# Helix and strand contacts on a purple acid phosphatase

A phenylalanine on one of the target's helices lies against both a helix and a loop of our starting design, an 81-residue minibinder. The target is putative inactive purple acid phosphatase 27 from Mesangiospermae, possibly just one domain of it. Every structure and binding effect here is computed, and none is measured.

Target sequence: MDEDLSSVDRSRTPWVIFIGHRPMYSSHGGILPNVDSNFVASVEPLLLNYQVDLVFFGHVHNYERTCAVYQGNCKGMPTTDKSGIDVYDNSNYTAPVHVIVGAGVFNLDNFPNKGEAWSLSRVSEFGYGKVHATRTDMLVQFVNSSSMEIRDQFRIVKGAPANKSLSLII

Starting binder: DDDDDEEEEIEELLKKADKSKGPVVDVFLSGSVKPTESKGEITYKLSKKDFAVIRPYDDDEDITVGSKDDDDDLYVTVTAQ

In silico complex, binder last:
Amino acid sequence: MDEDLSSVDRSRTPWVIFIGHRPMYSSHGGILPNVDSNFVASVEPLLLNYQVDLVFFGHVHNYERTCAVYQGNCKGMPTTDKSGIDVYDNSNYTAPVHVIVGAGVFNLDNFPNKGEAWSLSRVSEFGYGKVHATRTDMLVQFVNSSSMEIRDQFRIVKGAPANKSLSLII
Amino acid sequence: DDDDDEEEEIEELLKKADKSKGPVVDVFLSGSVKPTESKGEITYKLSKKDFAVIRPYDDDEDITVGSKDDDDDLYVTVTAQ
Repeated sequence: MDEDLSSVDRSRTPWVIFIGHRPMYSSHGGILPNVDSNFVASVEPLLLNYQVDLVFFGHVHNYERTCAVYQGNCKGMPTTDKSGIDVYDNSNYTAPVHVIVGAGVFNLDNFPNKGEAWSLSRVSEFGYGKVHATRTDMLVQFVNSSSMEIRDQFRIVKGAPANKSLSLII
Repeated sequence: DDDDDEEEEIEELLKKADKSKGPVVDVFLSGSVKPTESKGEITYKLSKKDFAVIRPYDDDEDITVGSKDDDDDLYVTVTAQ
């Protein structure tokens, strides 16, 4: 039978990423087509129940990143590391982080002067998202597609294994 | 019809992702999505009615997500093993 020795720790990843079209959270605003309240009411609880870590949406032609948010409230705020990168600690899961990444090539949507409390990063530039995942870290970057410069980045971390190894305790 | 069962479709995707035991299962898609493969990458084009759930591999490969044209479709690229 197929009981490969390496498969025990690699049979599952800790990360769950959901991708859909219409965002649940958008600072661009607009009552029509940006946010569908019926979709949010029915789907947001599912994302929470299945402990989705990261959500990507399009439709709105900009980049936006939230706190760990549920029903309009930040359930988790990131901390900023020494390099200036926001870090969400999902060792105790609270809510998904949402990212709008709909700024392809057509046009750009702006942001109003007011920022909602759940909105932590807003970029109105053409670009795309990149995710690099390890068992304990998920690095997410928004890359301007013309300059190839990183315009926003953050990490989601879970169960830091080095700390749990606790070489300090030994 | 009155419920496209969008919420039921999404729940089924989330369940499949949650139950996955294999290292080879990376992307769970709504039934209309056809992946394309080129240069060691697999690309999924998601229309506005499509959804994806991804459980990334523990490796150095990147996942990319973004729109590429004026049809607002999202393109998701993962590295083929």

Each step makes substitutions in the current lead, initially this binder, and is judged against it.

## Around the target's Phe39 and Tyr50

Does E6D/E7P/F51Y/D72E help or hurt? Binder Glu6 touches target Phe39, Glu7 touches Ser42, Phe51 rests on Phe18, Gly20 and Phe39, and Asp72 hydrogen-bonds to His61. Neither, the prediction says, so the lead stays. Binder Asp6 lets go, but Pro7 and Tyr51 keep the old partners, and the longer Glu72 also reaches target His21 and His59. Either aromatic ring seems to suit position 51.

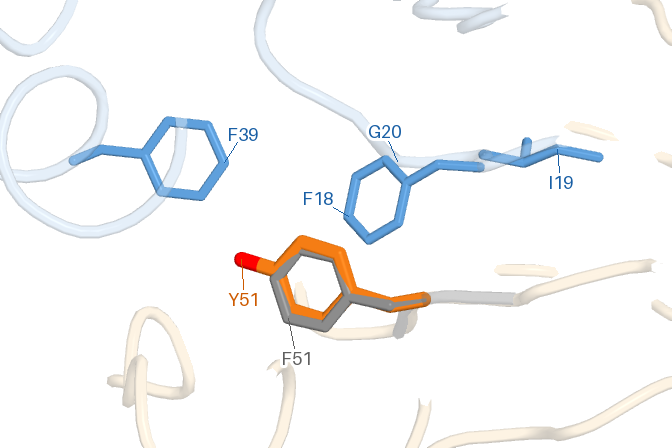
F51Y beside target Phe18, Ile19, Gly20 and Phe39, with the old side chain gray, the new one orange and target residues blue. These views use one predicted model apiece and draw its polar contacts as dashes; the discussion ignores those that don't recur across predictions.

Does I10F/A52F affect how the binder holds the target? Binder Ile10 nestles among target Phe18, Phe39 and Val43, while Ala52 pairs its backbone with Ile19. It seems to: predicted binding weakens sharply. Binder Phe52 keeps the pairing, but Phe10 trades target Phe39 for Leu46 and Leu47, and Phe51 leaves Gly20. The added bulk may disturb a snug fit.

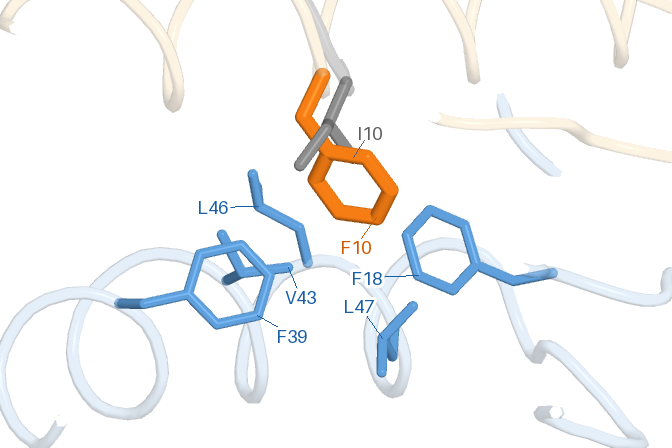
I10F with target Phe18, Phe39, Val43, Leu46 and Leu47.

If we make L14I/L74A, do we lose affinity? Binder Leu14 lies against target Leu46 and Tyr50, and Leu74 against Phe57 and Gly58. Yes, predicted affinity falls. Binder Ile14 retains only target Tyr50, and Ala74 has no lasting partner. Lost hydrophobic packing at either site could explain the drop.

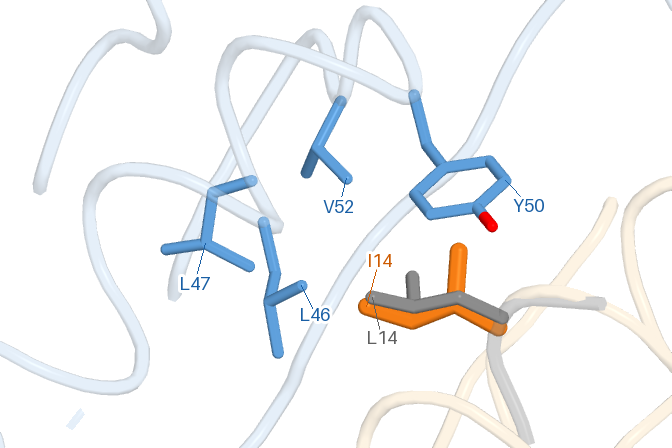
L14I with target Leu46, Leu47, Tyr50 and Val52.

Does E6L/D60Q improve recognition of the target? Binder Glu6 meets target Phe39, and Asp60 leans on His132. No, modelled recognition is about the same, and the lead stays. Binder Leu6 makes no stable contact, while Gln60 hydrogen-bonds to target His132 through its backbone. The contact from position 6 again looks dispensable.

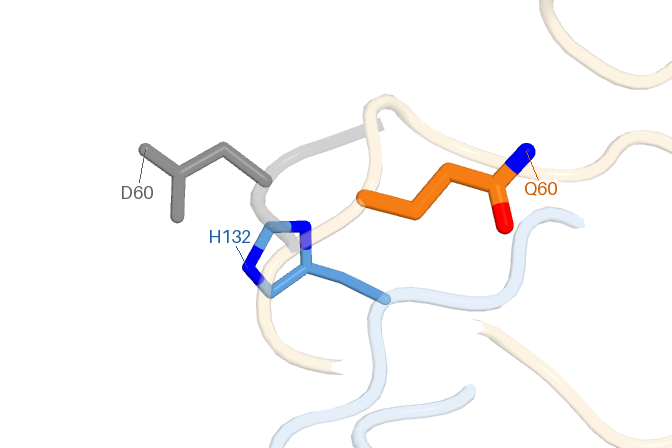
D60Q beside target His132.

## The binder's strands and their neighbours

Frankly, is I10V/D62L/I63L/V65P bad news for binding? Binder Ile10 fills its hydrophobic niche, Asp62 grazes target Val131 and His132, and Ile63 pairs with Val131. Binder Val65 pairs with target Gly129 and touches Ile19, Phe56 and Val101. Yes, predicted binding suffers badly, and no reliable placement emerges. Proline lacks the backbone NH used in strand pairing, which makes it a suspect, though any of the four could contribute.

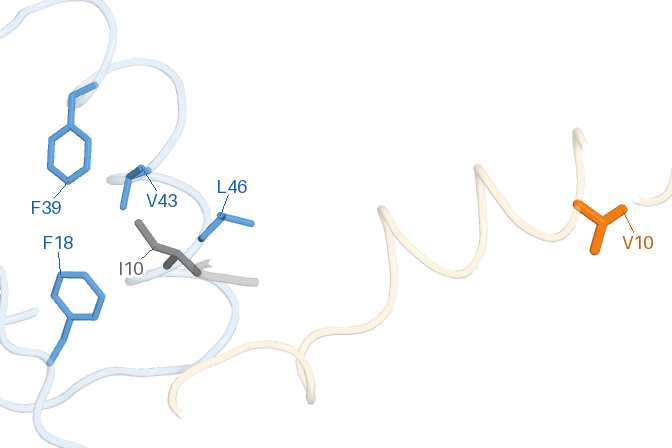
I10V, overlaid on the earlier pose, with target Phe18, Phe39, Val43 and Leu46.

Does K15F/V65T help or hurt? Binder Lys15 rests on target Tyr50, and Val65 sits against Ile19, Phe56 and Val101. It hurts greatly in the prediction, leaving the bound arrangement uncertain. Threonine has valine's shape but would bring a hydroxyl into oily surroundings. That may be costly, although binder Phe15 cannot be cleared.

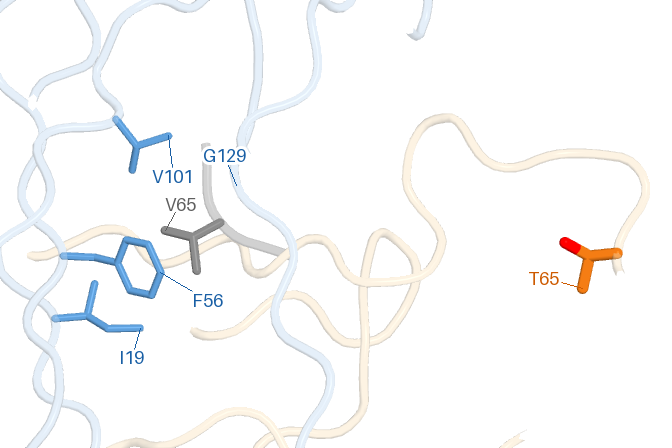
V65T, overlaid on the earlier pose, with target Ile19, Phe56, Val101 and Gly129.

Does S20W/D58M/D59M/I63M change binding? Binder Ser20 and Asp59 only brush target Arg12 and Ala133, respectively, while Asp58 forms a salt bridge with Arg135 and Ile63 pairs with Val131. It seems to: computed binding is far weaker, with no trustworthy pose. Stripping negative charge from the loop beside target Arg135 is one possible cause.

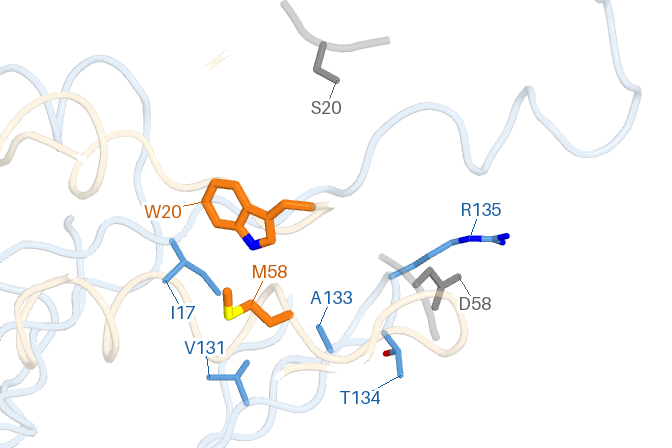
S20W and D58M, overlaid on the earlier pose, with target Ile17, Val131, Ala133, Thr134 and Arg135 drawn.

Do we lose affinity with E7H/A52I/V65L/D69I? Binder Glu7 touches target Ser42, Ala52 pairs with Ile19, Val65 occupies its hydrophobic patch, and Asp69 skims Val105. Yes, affinity is expected to fall. Binder His7 moves to target Leu46, Ile52 stays paired, and Ile69 gains packing on His59 and Val105. Binder Leu65 swaps target Ile19 and Val101 for Val131, suggesting that shape matters here as well as hydrophobicity.

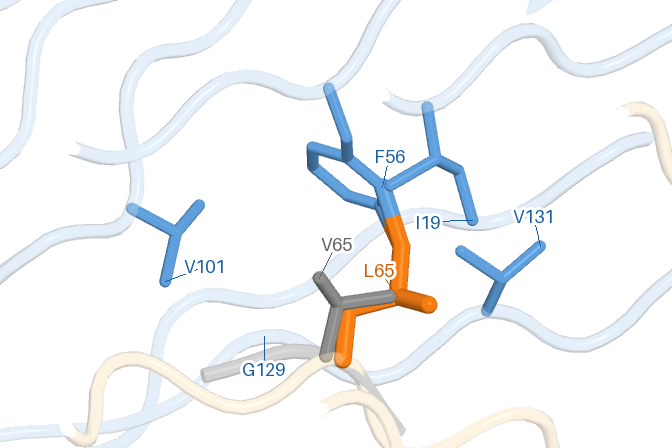
V65L with target Ile19, Phe56, Val101, Gly129 and Val131.

## The binder's loops and helix

Does F51L/R55E/I63F/D70Y confer better recognition? Binder Phe51 covers target Phe18, Gly20 and Phe39, Arg55 contacts Arg12 and the Thr13 backbone, Ile63 pairs with Val131, and Asp70 touches Phe106. No, predicted recognition worsens greatly, and the binder shifts. Its Phe63 and Tyr70 keep their partners, but Glu55 disengages and Leu51 hardly reaches the target. Since tyrosine was tolerated at 51, losing the ring is a plausible contributor.

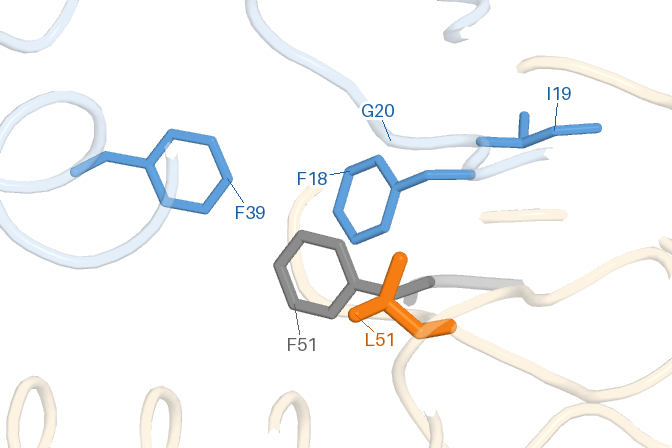
F51L with target Phe18, Ile19, Gly20 and Phe39.

Is L14Q/D69F bad news for binding? Binder Leu14 presses on target Leu46 and Tyr50, while Asp69 scarcely meets Val105. Yes, modelled binding suffers. Binder Phe69 remains peripheral, Gln14 finds no lasting partner, and helix residues 6, 7 and 10 shed contacts too. Leucine probably helps seat the helix in a way that polar glutamine cannot.

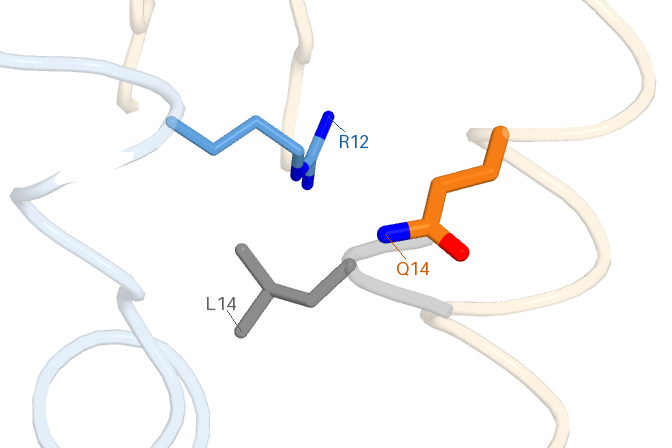
L14Q, with the old binder overlaid on the new pose and target Arg12 drawn.

## From the target's Trp15 to its Arg135

Does P56I/E61V help or hurt? Binder Pro56 touches target Trp15, Ile17 and Ala133 and has a backbone hydrogen bond to Thr13, while Glu61 grazes Val131 and His132. It helps, by prediction, and becomes the current lead. Binder Ile56 pairs its backbone with target Trp15 while still packing on Trp15 and Ala133, and Val61 pairs with Ala133. Isoleucine supplies the NH that proline lacks, and both new residues favor strands, so extended pairing is the likely reason, with the credit undivided.

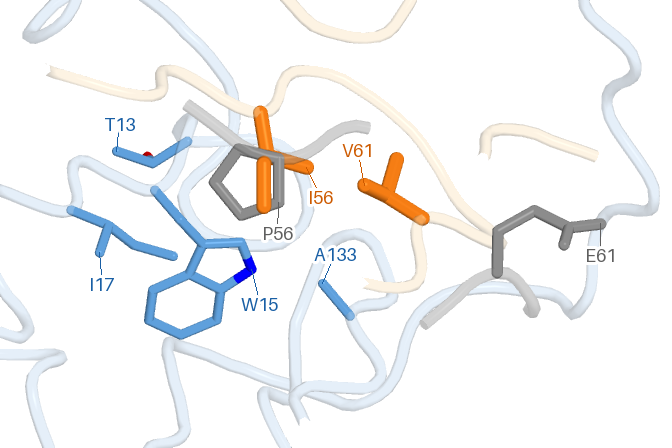
P56I and E61V with target Thr13, Trp15, Ile17 and Ala133.

Does D26Q/S67A affect binding? Binder Asp26 has no regular partner, and Ser67 lightly touches target Val101, Gly102 and Gly104. It doesn't appear to in the model, so the lead stays. Binder Gln26 remains free and Ala67 settles on target Gly102, while Asp58 and Asp59 lose their salt bridges to Arg135. Gains and losses may cancel, or those bridges may not be essential.

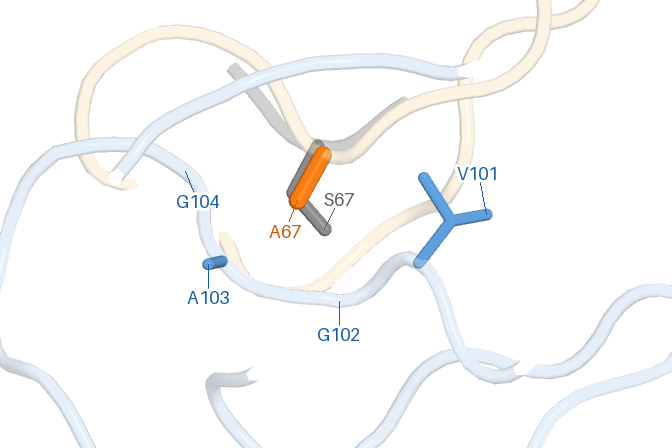
S67A with target Val101, Gly102, Ala103 and Gly104.

If we make K21R/D60N, does affinity drop? Binder Lys21 makes no sustained contact, and Asp60 now pairs its backbone with target Ala133. Yes, computed affinity falls steeply, and the binder takes a different pose. Its Asn60 disengages, and Arg21 sits near the like-charged target Arg12. The contacts don't really explain so large an effect, since lysine is also positive and glutamine was tolerated at 60.

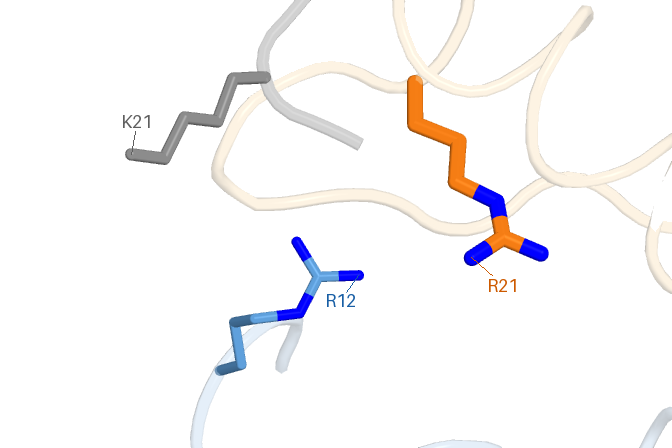
K21R, with the old binder overlaid on the new pose and target Arg12 drawn.

## Along the binder's fifth strand and beyond

Does K48W/V65A/D72E/L74H improve recognition? Binder Lys48 touches target His21, Val65 packs against Phe56 and Val101, Asp72 hydrogen-bonds to His61, and Leu74 lies on Phe57 and Gly58. No, predicted recognition worsens. Binder Trp48 keeps its partner, but Glu72 loses its hydrogen bond, Ala65 keeps only its backbone pairing, and His74 exchanges target Phe57 for Val101. Glutamate at 72 was tolerated earlier, so poorer hydrophobic packing at 65 and 74 seems the likelier cause.

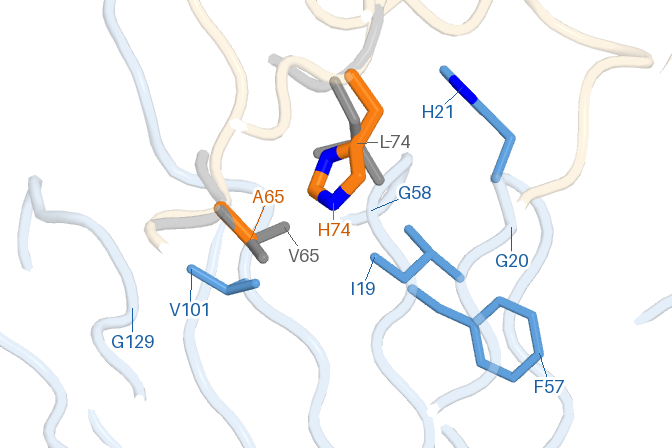
L74H and V65A with target Ile19, Gly20, His21, Phe57, Gly58, Val101 and Gly129.

Is S47K/Y57D/G66I/Q81N bad news for binding? Binder Ser47 and Gln81 stay clear of the target, Tyr57 rests on target Pro14, and Gly66 skims Val101 and Tyr128. No, good news: predicted binding rises, and this becomes the current lead. Binder Lys47 and Asn81 remain unengaged. Its Asp57 keeps target Pro14 and adds a salt bridge to Arg135, Asp58 gains backbone pairing with that arginine, and Ile66 packs on Tyr128. Complementary charge and a firmer strand may both contribute.

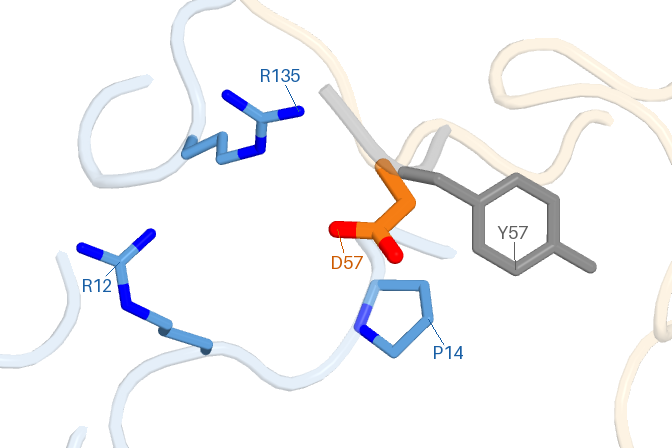
Y57D with target Arg12, Pro14 and Arg135.

## What the target wants

The best design overall carries P56I/E61V and S47K/Y57D/G66I/Q81N. It is predicted to bind better than the start, with a confidently modelled interface.

Final binder: DDDDDEEEEIEELLKKADKSKGPVVDVFLSGSVKPTESKGEITYKLKKKDFAVIRIDDDDVDITVISKDDDDDLYVTVTAN

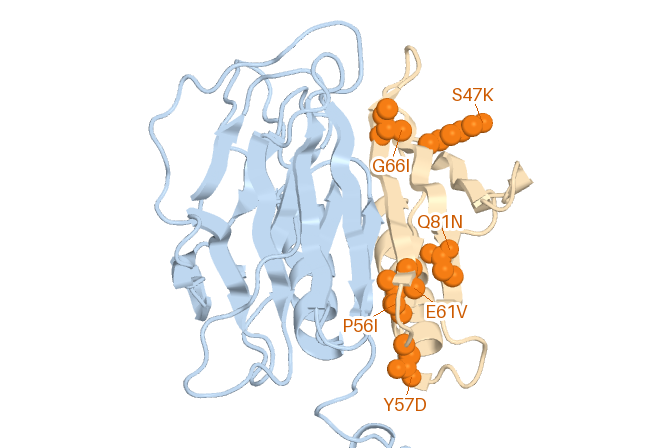
The whole final complex, with the target pale blue, the binder pale orange and side chains that differ from the start as orange spheres.

Every step combines substitutions, so single-position preferences are inferences. The predictions favor backbone pairing along two target strands: binder residues 52, 54 and 56 with target Ile19, Ile17 and Trp15, and binder residues 61, 63 and 65 with target Ala133, Val131 and Gly129. Isoleucine or valine suits 56, 61, 63, 65 and 66, and an acidic binder loop at 57 to 59 complements target Arg135.

They also favor closely fitted hydrophobic side chains: binder Ile10 and an aromatic at 51 against target Phe18 and Phe39, Leu14 against Leu46 and Tyr50, Val65 against Phe56 and Val101, and Leu74 against Phe57. Binder positions 6, 26 and 67 look more forgiving. The predictions argue against proline at 56 or 65, bulky residues at 10 and 52 together, and polar or reshaped replacements at 14, 65 and 74.